# Fitting a minibinder to a cold-shock domain

A phenylalanine sits on a β-strand of our target, a cold-shock domain (CSD) protein, among other aromatic rings and a rim of polar and charged side chains. An 81-residue minibinder meets this surface with its second and third helices.

Target sequence: MATGTMKKRVEGKDFRFITPDEGGNDLFSFKDAYPGETPEDKKKYMDDLNEGDKVSFDVEQSEKGPRAVDIKRAE

Starting binder: SAELKRLMKELDELVAEAKRVSFALYLEHLDVFEEGRNILDQFAKAPPGPSKDNVRNKFLQIAFFLQDKIDEEKRRQAANQ

Co-folded model of the target and the binder:
Amino acid sequence: MATGTMKKRVEGKDFRFITPDEGGNDLFSFKDAYPGETPEDKKKYMDDLNEGDKVSFDVEQSEKGPRAVDIKRAE
Amino acid sequence: SAELKRLMKELDELVAEAKRVSFALYLEHLDVFEEGRNILDQFAKAPPGPSKDNVRNKFLQIAFFLQDKIDEEKRRQAANQ
């Protein structure tokens, strides 16, 4: 489990960037990695996060590199 | 720069492949394709160093996401054949 900080949203987009607390490069995240029952719920959750809000996520390792999954609000 | 030209070509090829595979897929992710272009503009302007490395990595993540979506659609279409 890792943590990071939401970067400024780009109005109307289905993605956000996250600054990892442990350092390193910013992480791309698409709306489907956020909680929700429908795609609309997932997008609303992502969009309701403000710049500077803390999030937690798991990092899955793959042949194509690490990816953030199960992104959710933290403190 | 040769690196910028290489990254621009990679994005061009992803756009072309997405359109060939499924124009609906291309439109579904149009905002991500557009962000790829914005990041390449930032890359072109970024000074050498950690800032430029961060921008490059952002692009690579987007390119990877887009290729993944294209490959997923190819598998879906093959399964329906």

All structures here are computed, and the effects on binding are predictions that no experiment has tested. Each step mutates the baseline, the best design so far. Residues belong to the binder unless marked as the target's.

## Step 1: F64G

Q: What happens when Phe64 in helix 3 loses its side chain?

A: Predicted affinity is higher, and F64G joins the baseline. The ring lay against target Lys64, whereas glycine only grazes target Lys64 and Arg67. The contacts don't explain the gain.

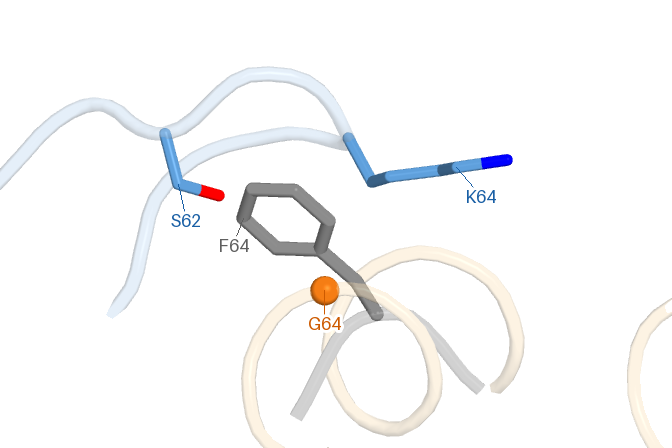
F64G, with the old side chain in gray, the new residue in orange, and target Ser62 and Lys64 in blue. The close-ups each come from a single predicted structure, whose polar contacts are dashed; the description keeps to bonds found in a majority of the models.

## Step 2: D31N

Q: What if Asp31 in helix 2 becomes neutral asparagine?

A: The variant is predicted to bind more weakly. Asparagine removes a like-charge pairing with target Asp14 and still hydrogen-bonds to that residue. However, aspartate's backbone bond there and its packing against target Phe15 are lost, and these may matter more.

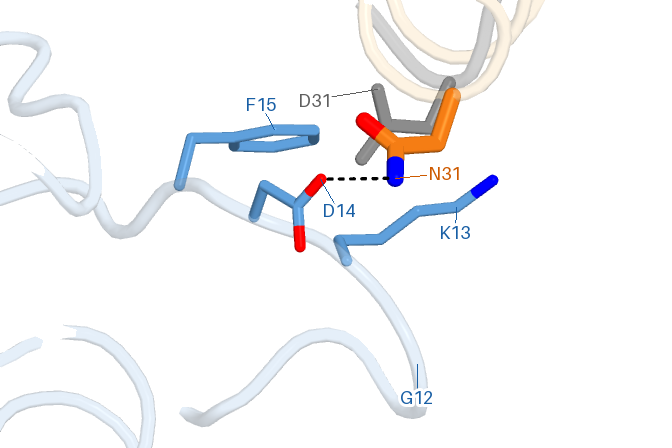
D31N beside target Lys13, Asp14 and Phe15.

## Step 3: N54L and Q61Y

Q: How do leucine and tyrosine fare in place of two helix 3 amides?

A: This is expected to be a far weaker binder, with no reliable placement on the target. Asn54 hydrogen-bonded to target Asp26, and Gln61 to the backbone of target Asp26 and Phe28. Losing either amide could be responsible.

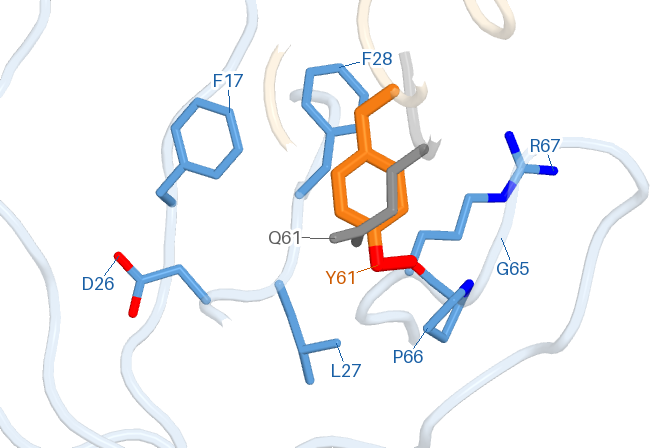
Q61Y among target Asp26, Leu27, Phe28 and Pro66.

## Step 4: K58D and I62V

Q: What comes of reversing the charge at 58 and trimming 62, both in helix 3?

A: The design is predicted to bind much more tightly, and both mutations carry forward. Asp58 still touches target Phe17 but trades a salt bridge with target Asp26 for a like-charge pairing. Val62 keeps the contact with target Phe28.

Nearby, Asn54 lets go, while Asn57 gains a hydrogen bond to target Asn25 and Gln61 gains one to the backbone of target Pro66. This rearrangement may outweigh the electrostatic cost.

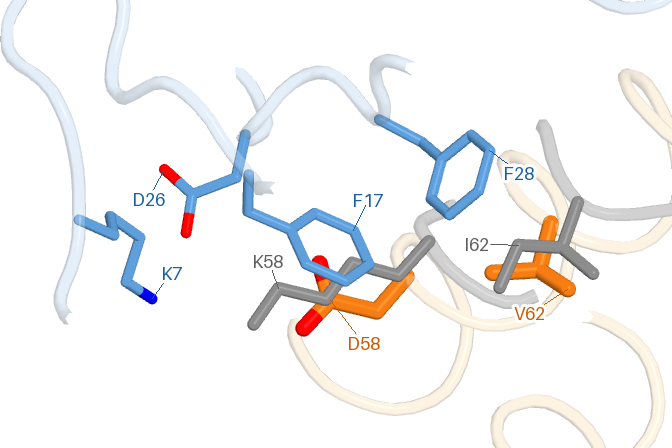
K58D and I62V with target Phe17, Asp26 and Phe28.

## Step 5: H29E

Q: How does glutamate compare with His29 in helix 2?

A: It is predicted to destabilize the complex severely, leaving the binding mode uncertain. Histidine rested on target Phe30, whose ring is probably a poor partner for a carboxylate.

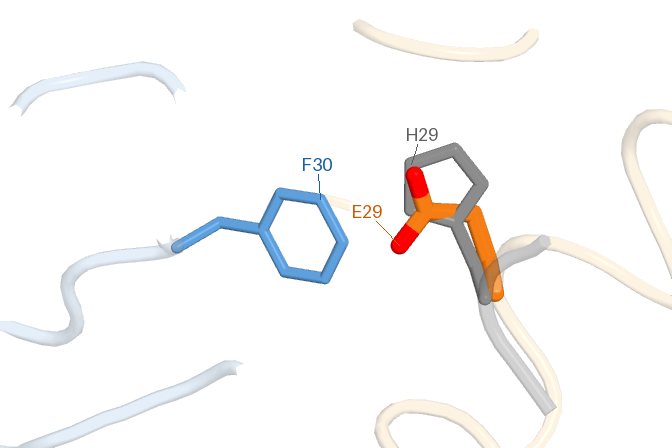
H29E laid onto the baseline pose, near target Phe30.

## Step 6: E34Q and N57L

Q: What if Glu34 loses its charge and Asn57 turns hydrophobic?

A: Predicted affinity is lower. Gln34 gives up the salt bridge to target Lys13, and Leu57 touches target Asn25 without hydrogen-bonding to it. Either polar loss could contribute.

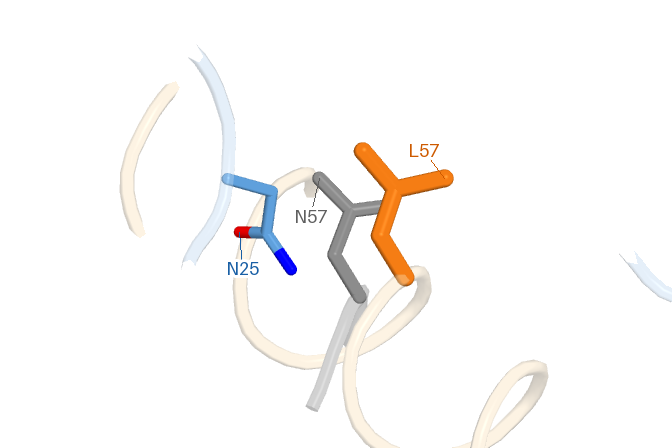
N57L next to target Asn25.

## Step 7: E28F and K69W

Q: What do aromatic rings do at positions 28 and 69?

A: Much weaker binding is predicted, with no dependable pose. Glu28 only brushed target Asp14 and Phe30, but Lys69 formed a salt bridge with target Asp32. The cause may be that lost pairing or the added bulk.

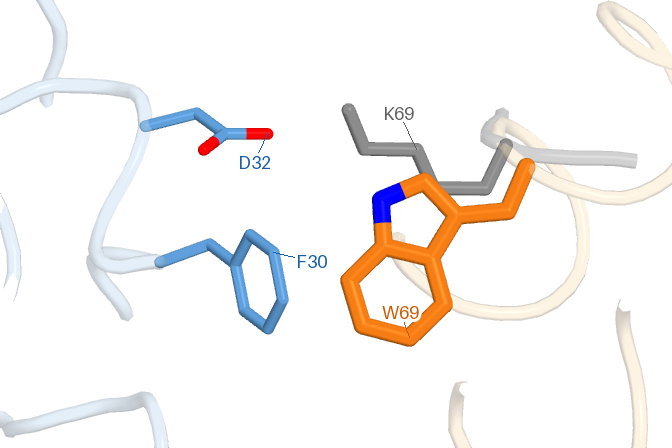
K69W beside target Phe30 and Asp32.

## Step 8: N57S

Q: How does the smaller serine do at position 57?

A: Predicted affinity is far lower. Serine keeps both the packing and the hydrogen bond with target Asn25, so the cost may be indirect. Val32 leaves target Phe28, Gln67 leaves target Lys64, and Gln61 shifts a backbone bond from target Pro66 to target Asp26.

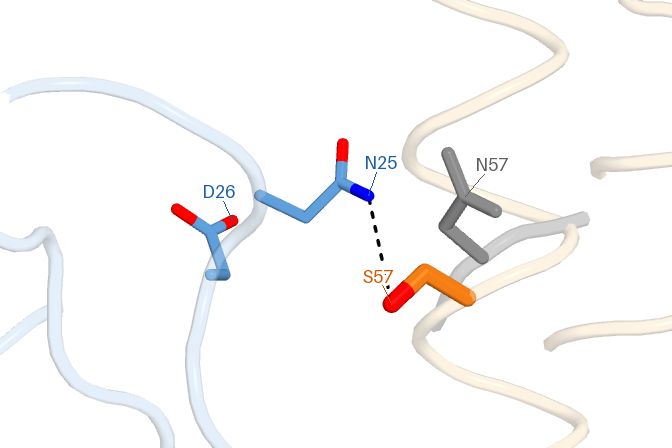
N57S with target Asn25 and Asp26.

## Step 9: V32N and Q67D

Q: What follows when Val32 becomes polar and Gln67 acidic?

A: The pair is predicted to destabilize the complex greatly, and no clear docking emerges. Val32 nestled against target Phe28 and Phe30, and Gln67 against target Lys64. Burying an amide between rings is plausibly costly, though Asp67 may contribute too.

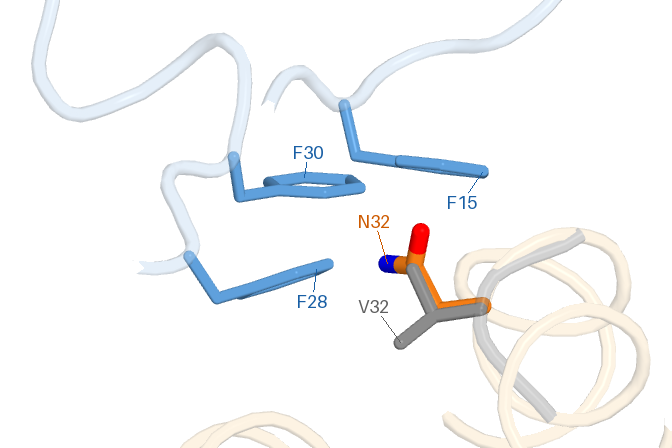
V32N laid onto the baseline pose, with target Phe15, Phe28 and Phe30.

## Step 10: E35F and K69R

Q: What about phenylalanine at 35 with arginine at 69?

A: The result is expected to be a much weaker binder. Glu35 touched target Phe15, and the new ring also reaches target Val10 and Phe17. Arg69 keeps the salt bridge to target Asp32 but sits close to target Arg67. Repulsion there, or a poor fit of the ring, may offset the extra packing.

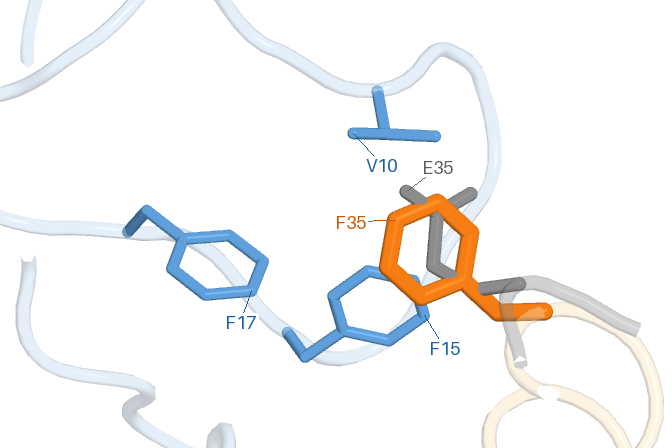
E35F against target Val10, Phe15 and Phe17.

## Step 11: D58K

Q: What happens when lysine returns to 58 while Val62 stays?

A: Predicted affinity drops sharply. Lysine lies against target Phe17 and Asp26, and Asn54 regains its hydrogen bonds, but those from Asn57 to target Asn25 and from Gln61 to target Pro66 disappear. Aspartate may be favored because it supports that latter network.

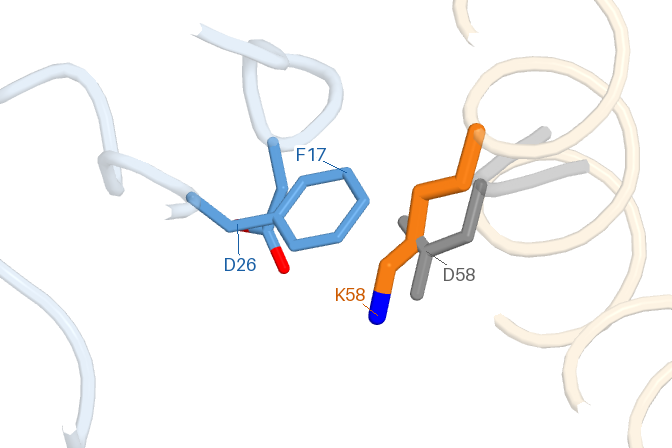
D58K beside target Phe17 and Asp26.

## Step 12: V62I

Q: What happens when isoleucine returns to 62 while Asp58 stays?

A: This variant is predicted to bind more weakly. Both residues touch target Phe28, and isoleucine also reaches target Phe17. Its extra carbon may crowd the rings.

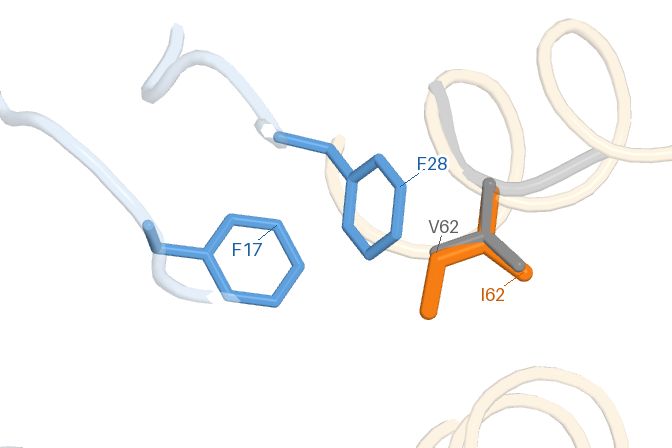
V62I with target Phe17 and Phe28.

## Step 13: H29Y and N57S

Q: How does tyrosine at 29 combine with serine at 57?

A: A far weaker binder is expected. Tyr29 still meets target Phe30 and Ser57 still bonds to target Asn25. New salt bridges form elsewhere, but the links from Gln61 to target Pro66 and from Gln67 to target Lys64 break. Since N57S was costly alone, tyrosine's own effect is unclear.

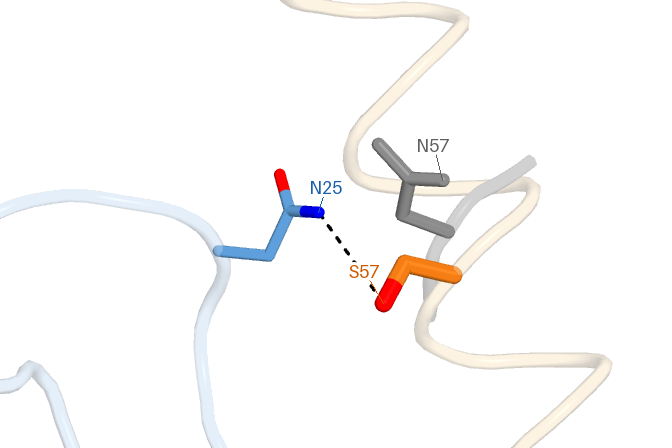
N57S facing target Asn25.

## Step 14: D31H and D68E

Q: What if Asp31 becomes histidine and Asp68 lengthens to glutamate?

A: Predicted affinity is much lower, and the binder's position becomes uncertain. Asp31 hydrogen-bonded to the backbone of target Asp14, while Asp68 formed a salt bridge with target Arg67. Larger side chains could upset either geometry.

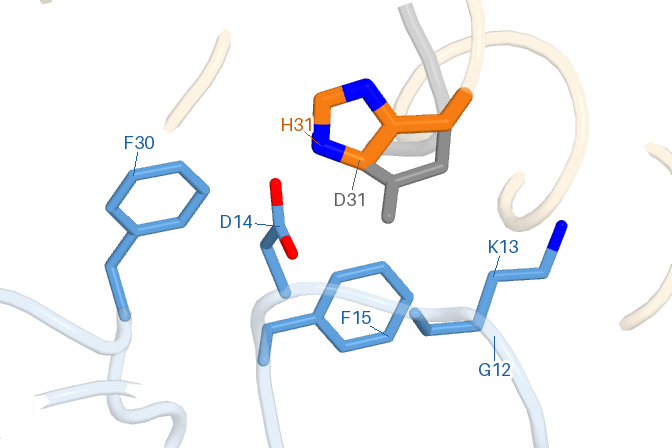
D31H near target Lys13, Asp14, Phe15 and Phe30.

## Step 15: A24P and D58K

Q: What does proline at 24 do alongside lysine at 58?

A: Together they are predicted to destabilize the complex substantially. Neither residue at 24 makes lasting contact with the target, though proline may strain helix 2. With Lys58, the hydrogen bonds to target Asn25 and Pro66 vanish as in step 11.

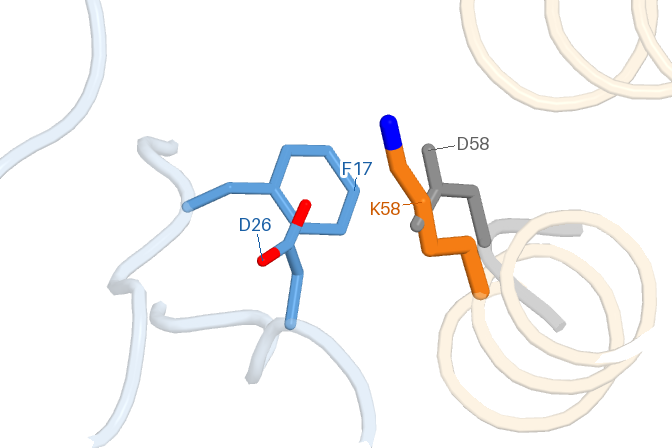
D58K with target Phe17 and Asp26.

## Step 16: E34R and D68Y

Q: What comes of replacing two acids with arginine and tyrosine?

A: The design is expected to be a stronger binder and becomes the baseline. The salt bridges to target Lys13 and Arg67 both go. Arg34 finds no steady partner, while Tyr68 lies against target Arg67. Aromatic rings often pair well with arginine, but neither mutation can be credited alone.

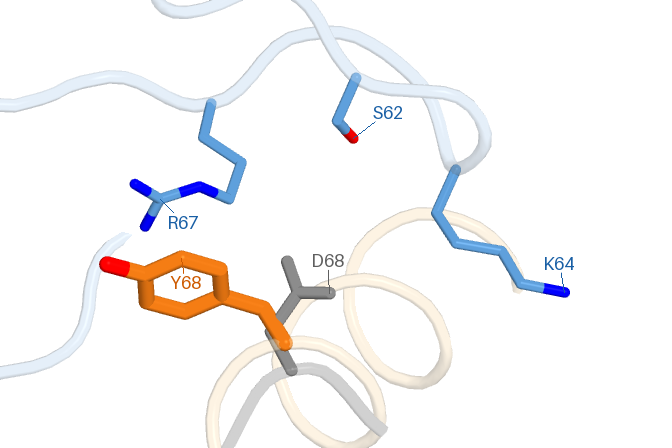
D68Y with target Ser62, Lys64 and Arg67.

## Step 17: F65T and Y68P

Q: How do threonine at 65 and proline at 68 affect binding?

A: Binding is predicted to be far weaker, without a trustworthy pose. Phe65 covered target Phe28 and Phe30, and Tyr68 leaned on target Arg67. Both binder rings are gone, and proline probably distorts helix 3.

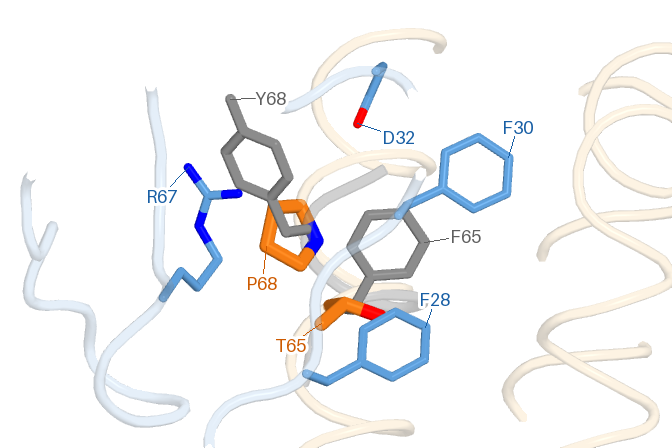
F65T and Y68P laid onto the baseline pose, with target Phe28, Phe30, Asp32 and Arg67.

## Step 18: D58K and Y68D

Q: What if positions 58 and 68 revert to their starting residues?

A: Predicted affinity is far lower. Salt bridges to target Asp26 and Arg67 return, but the tyrosine packing goes, as do the hydrogen bonds to target Asn25 and Pro66. The charge pairs apparently cannot compensate.

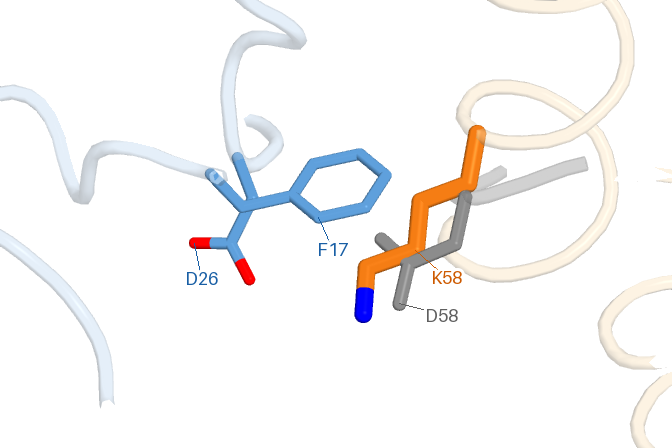
D58K near target Phe17 and Asp26.

## What this target wants

The best design comes from step 16. It carries E34R, K58D, I62V, F64G and D68Y, and is predicted to bind much more tightly than the start.

Final binder: SAELKRLMKELDELVAEAKRVSFALYLEHLDVFREGRNILDQFAKAPPGPSKDNVRNDFLQVAGFLQYKIDEEKRRQAANQ

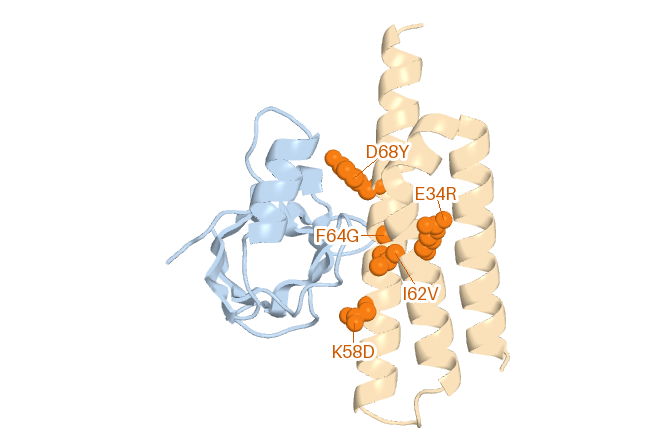
The final complex, with the target in pale blue, the binder in pale orange and the mutated side chains as orange spheres.

The predictions favor covering target Phe28 and Phe30 with rings and compact hydrophobic side chains: His29, Val32, Val62 and Phe65. At 62, valine is preferred to the larger isoleucine.

Around that core, they favor specific polar residues: Asp31 for the backbone of target Asp14, Asn57 for target Asn25, and Gln61 for the backbone of target Phe28 and Pro66. Aspartate is preferred at both 31 and 58 despite nearby target acids. At the rim, Lys69 pairs with target Asp32, and Tyr68, introduced together with Arg34, rests on target Arg67. Position 64 needs no ring.

The predictions argue against lysine at 58, serine at 57, glutamate at 29 and asparagine at 31. Paired mutations also suggest avoiding polar replacements for Val32 or Phe65, and prolines within the helices. On this surface, an extra contact or salt bridge does not by itself raise predicted affinity.